The target is a CBM-cenC domain-containing protein from the fungus Fusarium oxysporum, and the sequence used may be just one domain of it. Its binding site mixes aromatic and charged side chains across strands and loops. The binder is an antibody Fv.

Target sequence: MSVSIKSDLAHTGFHSAYWSITNTAQNGYIEQTVTLEQRQLYSLTYWWYIDEDQQPQNFQDCYIGVEQRSVDDSGAYFPDFLQLETPLPLKTWTKQDITFNSETISPAVMKFSIRCLTNAGSGLRIVIDDIHLSKKA

Starting design: VH: EVQLVQSGAEVKKPGSSVKVSCKASGYTDTDDYIHWVRQAPGQGLEWIGYIKPSSGYTKYAQKFQGRVTLTSDKSTSTAYMELSSLRSEDTAVYYCARTERKPYKLDVWGQGTTVTVSS VL: DIQMTQSPSSLSASVGDRVTITCRASEHEFAMGSWYQQKPGKVPKLLIYNFLFLEEGVPSRFSGSGSGTDFTLTISSLQPEDVATYYCQHYYMQIYTFGQGTRLEIK

Predicted complex (target, then binder):
């Protein structure tokens, strides 16, 4: 599994995070530490894109996980947990738009992970881009 | 409100198969997952697997791989669990339960179906 | 295979007591945890999902904490109707694993 920045596959701008998953025993992620106000509603949007020409065999064993974890590792939960479903939207940008409560977890690490579970590697190239997090009015 | 209604109790001999049904009422969306969980007498809960009716996709616990088949019939809003090569330790109450599209809670449970395996 | 251990396996407490039940999974920190209540003769009922969220209709005396492989259920002031067996559940990559259960009784 590898994570890279691609200039030719971006929803907006010139850069994106690119996942190439050939062995589902490995996890790839990106993360950023943020300070959230406690017990407030937040909006999280991001876009994802399947860079494949045909349907992969084991895509149902993959998900995009968005984790909110305390920096002291005392607690966590998942604002979003998207299981990828057949038929995948190949070569198409798909938006996720979620609202979540920050609860008591702040300061937090917000982590985006792509995870696949199979006995054999299956190639699935996923791009995540245009991640936006804001407090709701 | 979603309700899950299961088929009636079954008595089976070792080596045979059982098929339990789970009919959803108030079920308006095929994005949900239907899970099967069993509970042997005096024991805890044991997850068997799930099916997503909209796609037919299934996932099974390793222990049941090869013996269980989950199916669904969208026209009747009914999910089915078939367990083969029954043994006496398969005697249990079998529950169906659902999760919404985002699979992190089993919020609706069927009433359970007692399956007794004896010679 | 994931092994789930609840502690304690049983306990007896008085009305008004603070009760804590813990759950440990043998592996996988990037996972979600939930808690279920099963009263005698009844089907299981969801209490807490995603470690800390109360299911609708669950009394506020129930709360969850922790993450990953180690998480807890707390009843802040035990009530007579809380007599039940409590199960934790660990979710990792489409696999659901229940703990062995904790039997709670009122003394």
């Amino acid at each position: 599994m590898s994570v890279s920045i691609k200039s030719d596959l971006a929803h907006t701008g010139f850069h994106s995070a690119y996942w190439s998953i050939t062995n589902t025993a490995q996890n790839g992620y990106i993360e950023q530490t943020v300070t959230l106000e406690q017990r407030q509603l937040y909006s999280l949007t991001y876009w994802w894109y399947i860079d494949e020409d045909q349907q992969p065999q084991n895509f149902q064993d993959c998900y995009i996980g968005v984790e909110q974890r305390s920096v002291d590792d005392s607690g966590a939960y998942f604002p979003d947990f998207l299981q990828l479903e057949t038929p995948l939207p190949l070569k198409t940008w798909t938006k996720q738009d979620i609202t979540f409560n920050s609860e008591t977890i702040s300061p937090a690490v917000m982590k985006f992970s792509i995870r696949c579970l199979t006995n054999a590697g299956s190639g699935l190239r996923i791009v995540i881009d245009d991640i936006h997090l804001s407090k709701k009015a | 409100e979603v309700q899950l209604v299961q088929s009636g109790a079954e008595v089976k001999k070792p080596g045979s198969s059982v098929k339990v049904s789970c009919k959803a009422s108030g079920y308006t969306d095929t994005d949900d997952y239907i899970h099967w969980v069993r509970q042997a007498p005096g024991q805890g809960l044991e997850w068997i697997g799930y099916i997503k009716p909209s796609s037919g996709y299934t996932k099974y616990a390793q222990k049941f791989q090869g013996r269980v088949t989950l199916t669904s019939d969208k026209s009747t809003s009914t999910a089915y669990m078939e367990l083969s090569s029954l043994r006496s330790e398969d005697t249990a109450v079998y529950y169906c339960a659902r999760t919404e599209r985002k699979p992190y809670k089993l919020d609706v449970w069927g009433q359970g179906t007692t399956v007794t395996v004896s010679s | 295979d994931i092994q789930m251990t609840q502690s304690p396996s049983s306990l007896s407490a008085s009305v008004g007591d603070r009760v804590t039940i813990t759950c440990r999974a043998s592996e996988h920190e990037f996972a979600m945890g939930s808690w279920y209540q099963q009263k005698p003769g009844k089907v299981p009922k969801l209490l807490i999902y995603n470690f800390l969220f109360l299911e609708e209709g669950v009394p506020s005396r129930f709360s969850g904490s922790g993450s990953g492989t180690d998480f807890t259920l707390t009843i802040s002031s035990l009530q007579p109707e809380d007599v039940a067996t409590y199960y934790c559940q660990h979710y990792y990559m489409q696999i659901y694993t229940f703990g062995q259960g904790t039997r709670l009784e009122i003394k």

Numbering runs sequentially along each chain, without an antibody scheme. Binder residues carry a heavy-chain or light-chain label, and all others are the target's. At the outset, the light chain covers Y63, Y77, F78, F81 and R115, while the heavy chain meets D61, D80 and E85. Every structure and outcome here is predicted by a model, and none is measured.

## Step 1: light-chain M93L

Light-chain M93, in CDR-L3, lies against target Y63, R115, C116 and L117. With leucine, the design ranks higher and becomes the working design. The same neighbors remain, and light-chain Q94 gains a hydrogen bond to D61. Leucine may fill this space with less flexibility to lose.

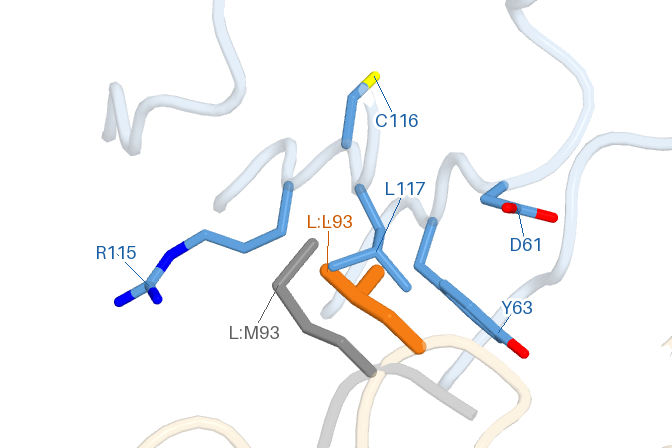
Light-chain M93L near target Y63, R115 and L117, with the old side chain gray, the new one orange and target residues blue. Each close-up shows one of several predicted models, with close polar atoms joined by dashes; a bond that most other predictions lack is treated as absent in the text.

## Step 2: light-chain F30D

In CDR-L1, light-chain F30 rests on target G65, F78, S113 and R115. Aspartate underperforms badly in silico and is dropped. No reliable pose emerges, so its contacts are unknown. Burying a small, charged group in place of the ring is probably costly, even near an arginine.

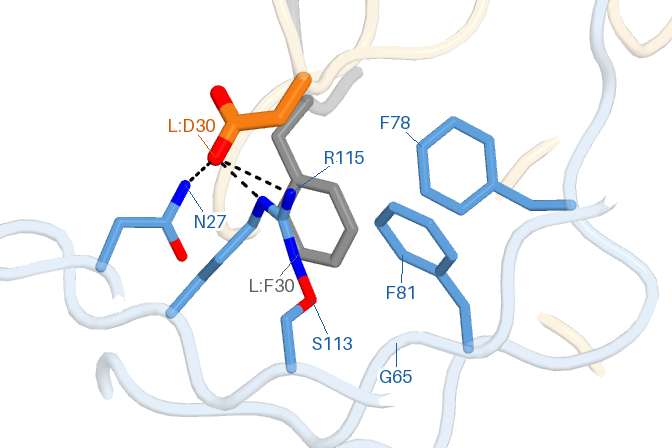
Light-chain F30D with target G65, F78, S113 and R115.

## Step 3: light-chain Y92E

Light-chain Y92, in CDR-L3, only grazes target R115. Glutamate leaves the ranking about level and is not kept. It forms a salt bridge with R115, but the cost of shedding water may cancel that gain.

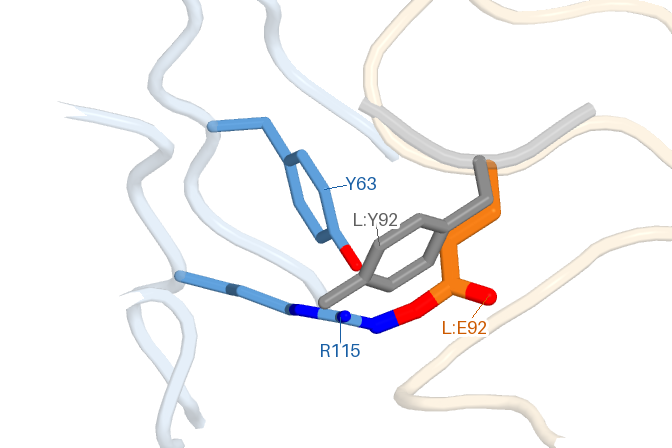
Light-chain Y92E with target Y63 and R115.

## Step 4: light-chain Y91F

Light-chain Y91, also in CDR-L3, contacts target F81. Phenylalanine outperforms it in silico and is carried forward. The ring now reaches Y63 as well, and heavy-chain Y33 gains a hydrogen bond to Q83. Losing the hydroxyl plausibly lets it settle among the target's aromatics.

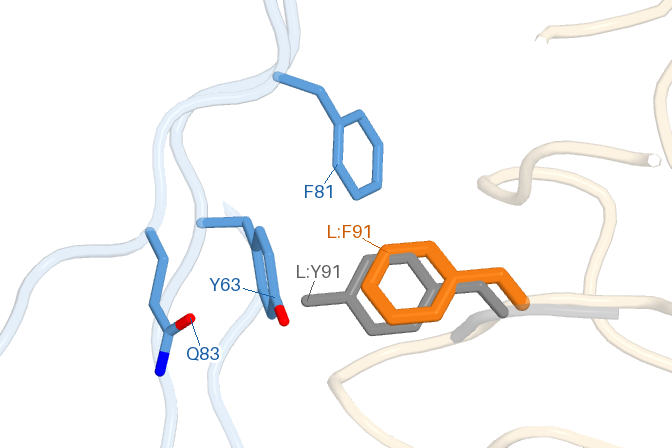
Light-chain Y91F with target Y63, F81 and Q83.

## Step 5: heavy-chain Y104W

In CDR-H3, heavy-chain Y104 touches target Y63 and F81 and hydrogen-bonds to the backbone of F81 and Q83. The tryptophan variant ranks lower, so tyrosine stays. Tryptophan still meets F81 and Q83, but loses Y63 and the Q83 backbone bond. The larger ring apparently cannot reproduce tyrosine's geometry.

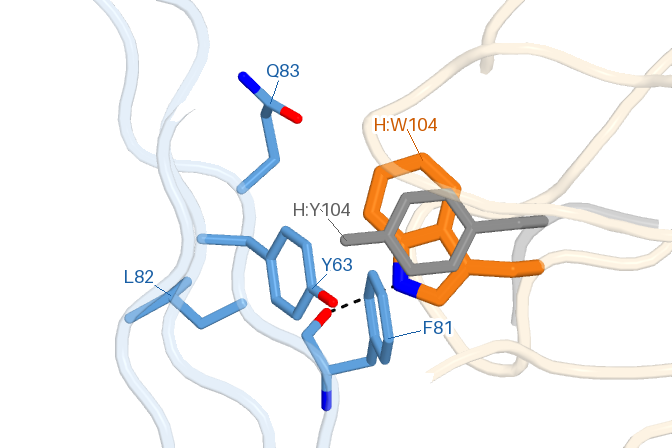
Heavy-chain Y104W with target Y63, F81 and Q83.

## Step 6: heavy-chain K102Y

Heavy-chain K102, in CDR-H3, forms a salt bridge with target D80 and leans on L82. Tyrosine ranks far lower and is discarded. It touches P79 and D80 without pairing charges, while heavy-chain Y33 and R101 lose their hydrogen bonds to Q83. The lysine's charge likely helps position this loop.

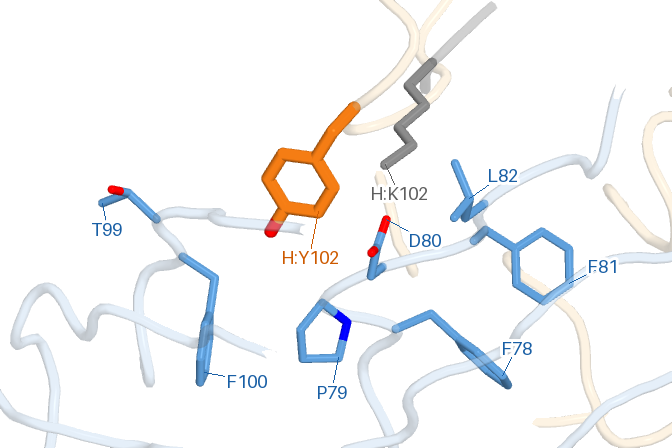
Heavy-chain K102Y with target P79, D80 and L82.

## Step 7: light-chain L93G

Light-chain L93 sits against target Y63, R115 and L117. Glycine underperforms by a wide margin in silico, and leucine is retained. Only faint contact with Y63 and L117 survives, suggesting that this spot needs the nonpolar bulk that methionine and leucine supply.

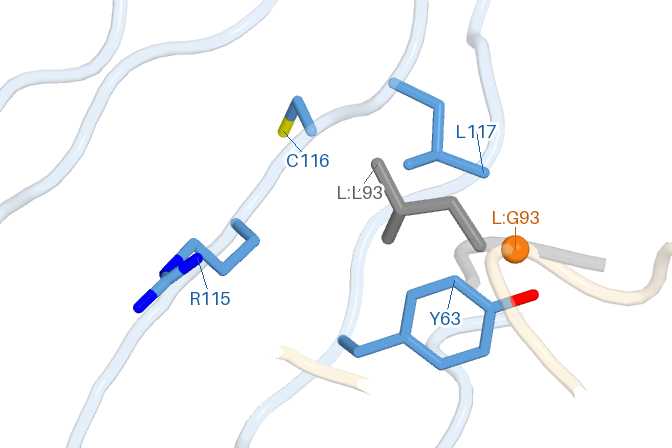
Light-chain L93G with target Y63, R115 and L117.

## Step 8: heavy-chain Y104L

Heavy-chain Y104 combines contact with target Y63 and F81 with backbone hydrogen bonds to F81 and Q83. Leucine ranks lower and is set aside. It keeps only the F81 contact, and its side chain cannot hydrogen-bond. Hydrophobicity alone seems insufficient here.

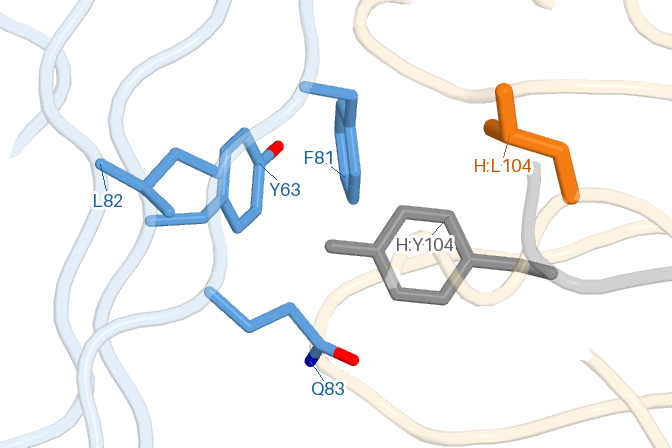
Heavy-chain Y104L with target Y63, F81 and Q83.

## Step 9: light-chain F53I

In CDR-L2, light-chain F53 lies on target Y77 and E103. The isoleucine variant outperforms the working design in silico and replaces it. Isoleucine merely brushes those residues, but light-chain L52 gains contact with I105, and light-chain G66 forms a backbone hydrogen bond with A76. A smaller side chain may let its neighbors seat better.

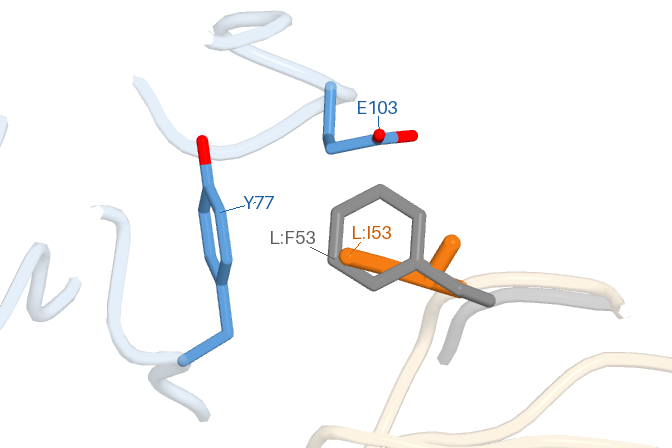
Light-chain F53I with target Y77 and E103.

## Step 10: light-chain Y92H

Light-chain Y92 now makes only glancing contact with target T24. Histidine ranks lower, and tyrosine remains. The new ring finds no lasting partner on the target, and heavy-chain Y104 loses contact with Y63. Since glutamate was tolerated here, these contacts do not clearly explain the drop.

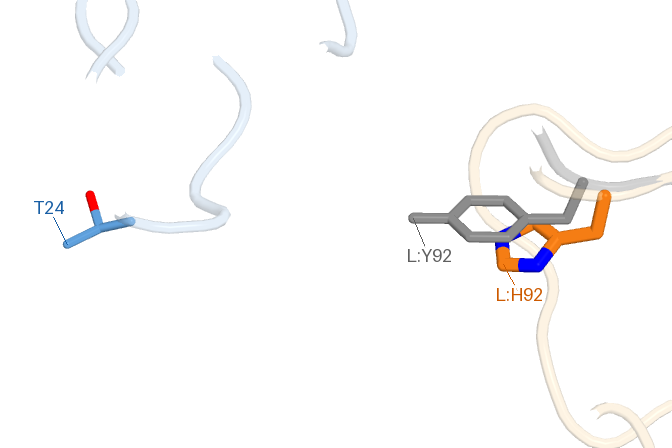
Light-chain Y92H with target T24.

## Step 11: light-chain A31G

Light-chain A31, in CDR-L1, scarcely reaches target F78. With glycine the design ranks much lower, so the mutation is abandoned. The faint F78 contact persists, but heavy-chain Y104 loses Y63 and its backbone hydrogen bonds. The effect is probably indirect, perhaps through a looser CDR-L1.

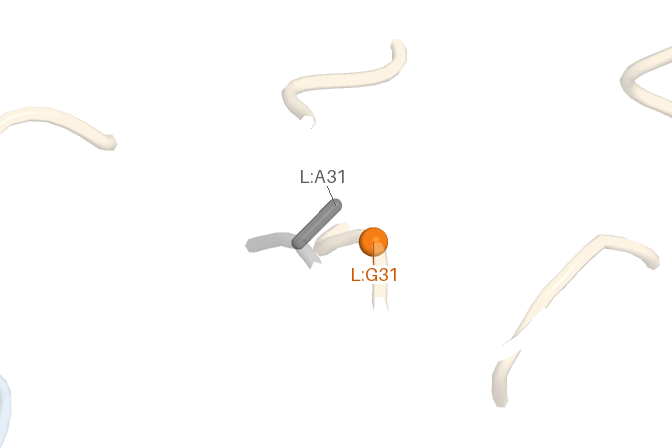
Light-chain A31G, with no target residue close enough to be drawn.

## Step 12: heavy-chain Y104L

This mutation returns, now in a design carrying light-chain I53. Heavy-chain Y104 still engages target Y63, F81 and the backbone of F81 and Q83. Leucine again underperforms in silico and is not adopted. It touches F81 alone, supporting the inference that tyrosine's shape and hydrogen bonding matter together.

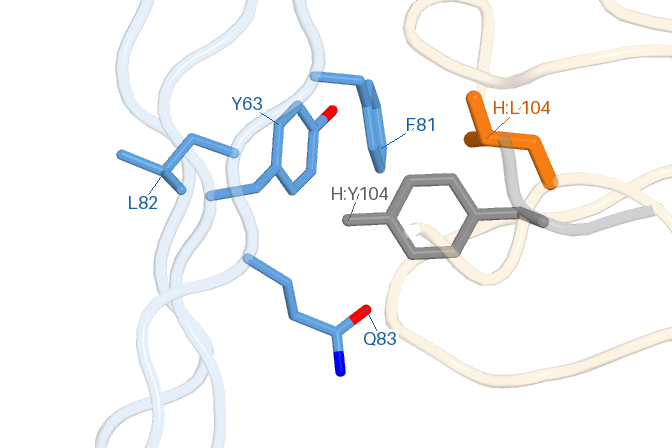
Heavy-chain Y104L with target Y63, F81, L82 and Q83.

## Step 13: heavy-chain R101N

Heavy-chain R101, in CDR-H3, makes a salt bridge with target E85 and a hydrogen bond to the Q83 backbone. Asparagine ranks lower, leaving arginine in place. It holds no stable target contact, and heavy-chain Y104 also loses its Q83 bond. Asparagine presumably lacks the necessary reach and charge.

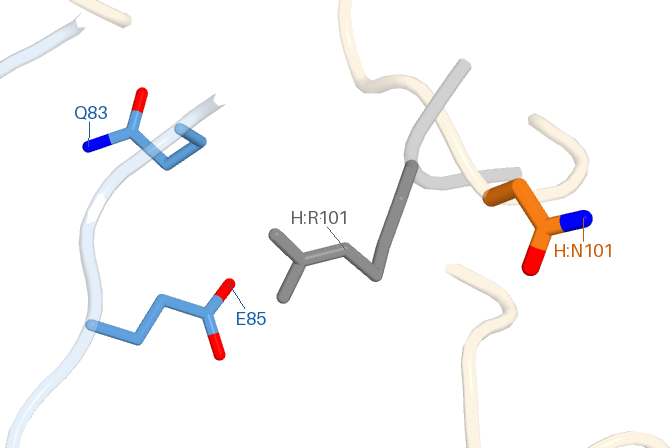
Heavy-chain R101N with target Q83 and E85.

## Step 14: light-chain F51I

In CDR-L2, light-chain F51 skims target A76, Y77 and F78. The ranking hardly moves with isoleucine, and the working design stands. Isoleucine fits more closely against Y77 and F78, and light-chain E29 pairs with R69. However, light-chain E29 also nears the like-charged D73, and light-chain S67 loses its R69 hydrogen bond, so gains and losses may balance.

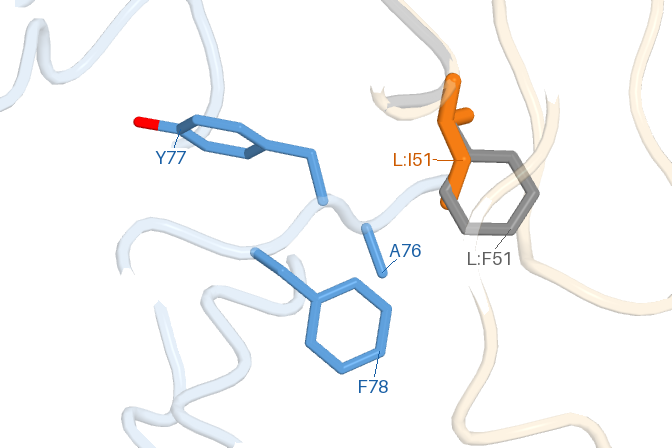
Light-chain F51I with target A76, Y77 and F78.

## Step 15: light-chain F30I

Light-chain F30 now spans target Y63, G65, F78, F81, S113 and R115. Isoleucine underperforms severely in silico and is rejected. It touches Y63 and F78 and bonds to Y63 through its backbone, but loses the rest. Together with the aspartate result, this suggests a need for a broad, flat ring.

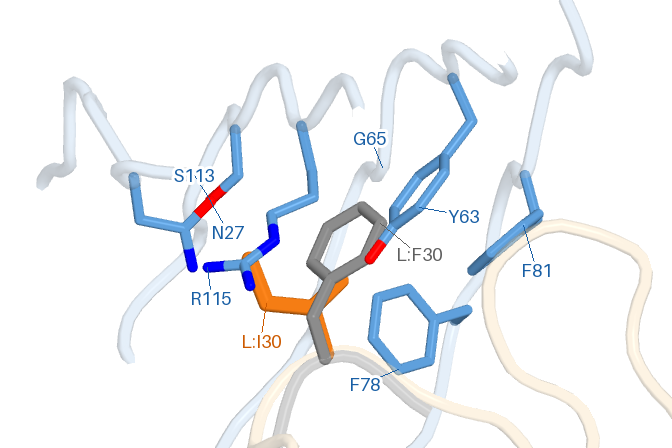
Light-chain F30I with target Y63, F78, F81 and R115.

## Step 16: light-chain L52F

Light-chain L52, in CDR-L2, nestles against target Y77, E103 and I105. Phenylalanine ranks far lower and is not retained. It keeps those neighbors and adds A76, but the bond between light-chain G66 and A76 disappears, as does the contact of heavy-chain Y104 with Y63. The extra bulk may push the binder out of alignment.

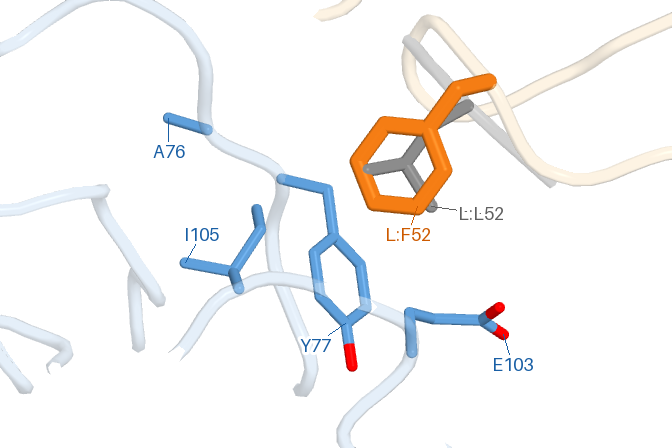
Light-chain L52F with target A76, Y77, E103 and I105.

## Step 17: light-chain Q94G

In CDR-L3, light-chain Q94 touches target D61 and Y63 and hydrogen-bonds to Y63 and Q83. Glycine ranks higher and joins the working design. Its backbone bonds to Y63, while light-chain Y92 gains L117 and heavy-chain Y57 bonds to D61. Removing the side chain may let the loop fit more comfortably, despite heavy-chain D31 approaching the like-charged E85.

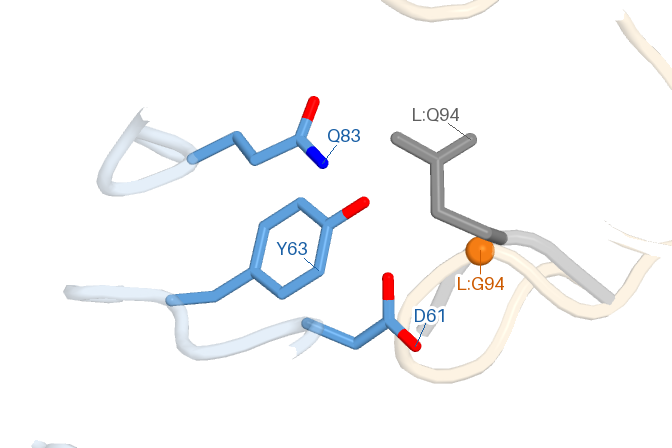
Light-chain Q94G with target D61, Y63 and Q83.

## The final design and its interface

The best design carries light-chain F53I, Y91F, M93L and Q94G. It ranks far higher than the start, and its interface is predicted with confidence.

Final design: VH: EVQLVQSGAEVKKPGSSVKVSCKASGYTDTDDYIHWVRQAPGQGLEWIGYIKPSSGYTKYAQKFQGRVTLTSDKSTSTAYMELSSLRSEDTAVYYCARTERKPYKLDVWGQGTTVTVSS VL: DIQMTQSPSSLSASVGDRVTITCRASEHEFAMGSWYQQKPGKVPKLLIYNFLILEEGVPSRFSGSGSGTDFTLTISSLQPEDVATYYCQHFYLGIYTFGQGTRLEIK

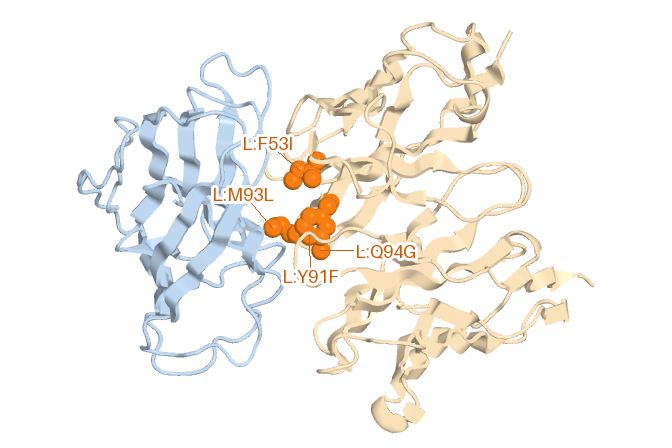
The whole final complex, with the target pale blue, the binder pale orange and side chains that differ from the start as orange spheres.

The predictions favor close nonpolar contact around target Y63, F78, F81 and R115, supplied by phenylalanine at light-chain 30 and 91 and leucine at light-chain 93. Beside these, they favor tyrosine at heavy-chain 104, which also bonds to the target backbone. Long, positive side chains at heavy-chain 101 and 102 suit target E85 and D80.

Near target Y77 and E103, the predictions prefer aliphatic side chains to phenylalanine, with leucine at light-chain 52 and isoleucine at light-chain 53. Glycine is favored at light-chain 94, but should be avoided at light-chain 31 and 93. The predictions also argue against giving up the ring at light-chain 30, replacing heavy-chain Y104, removing the CDR-H3 charges that meet the target's acids, or placing histidine at light-chain 92.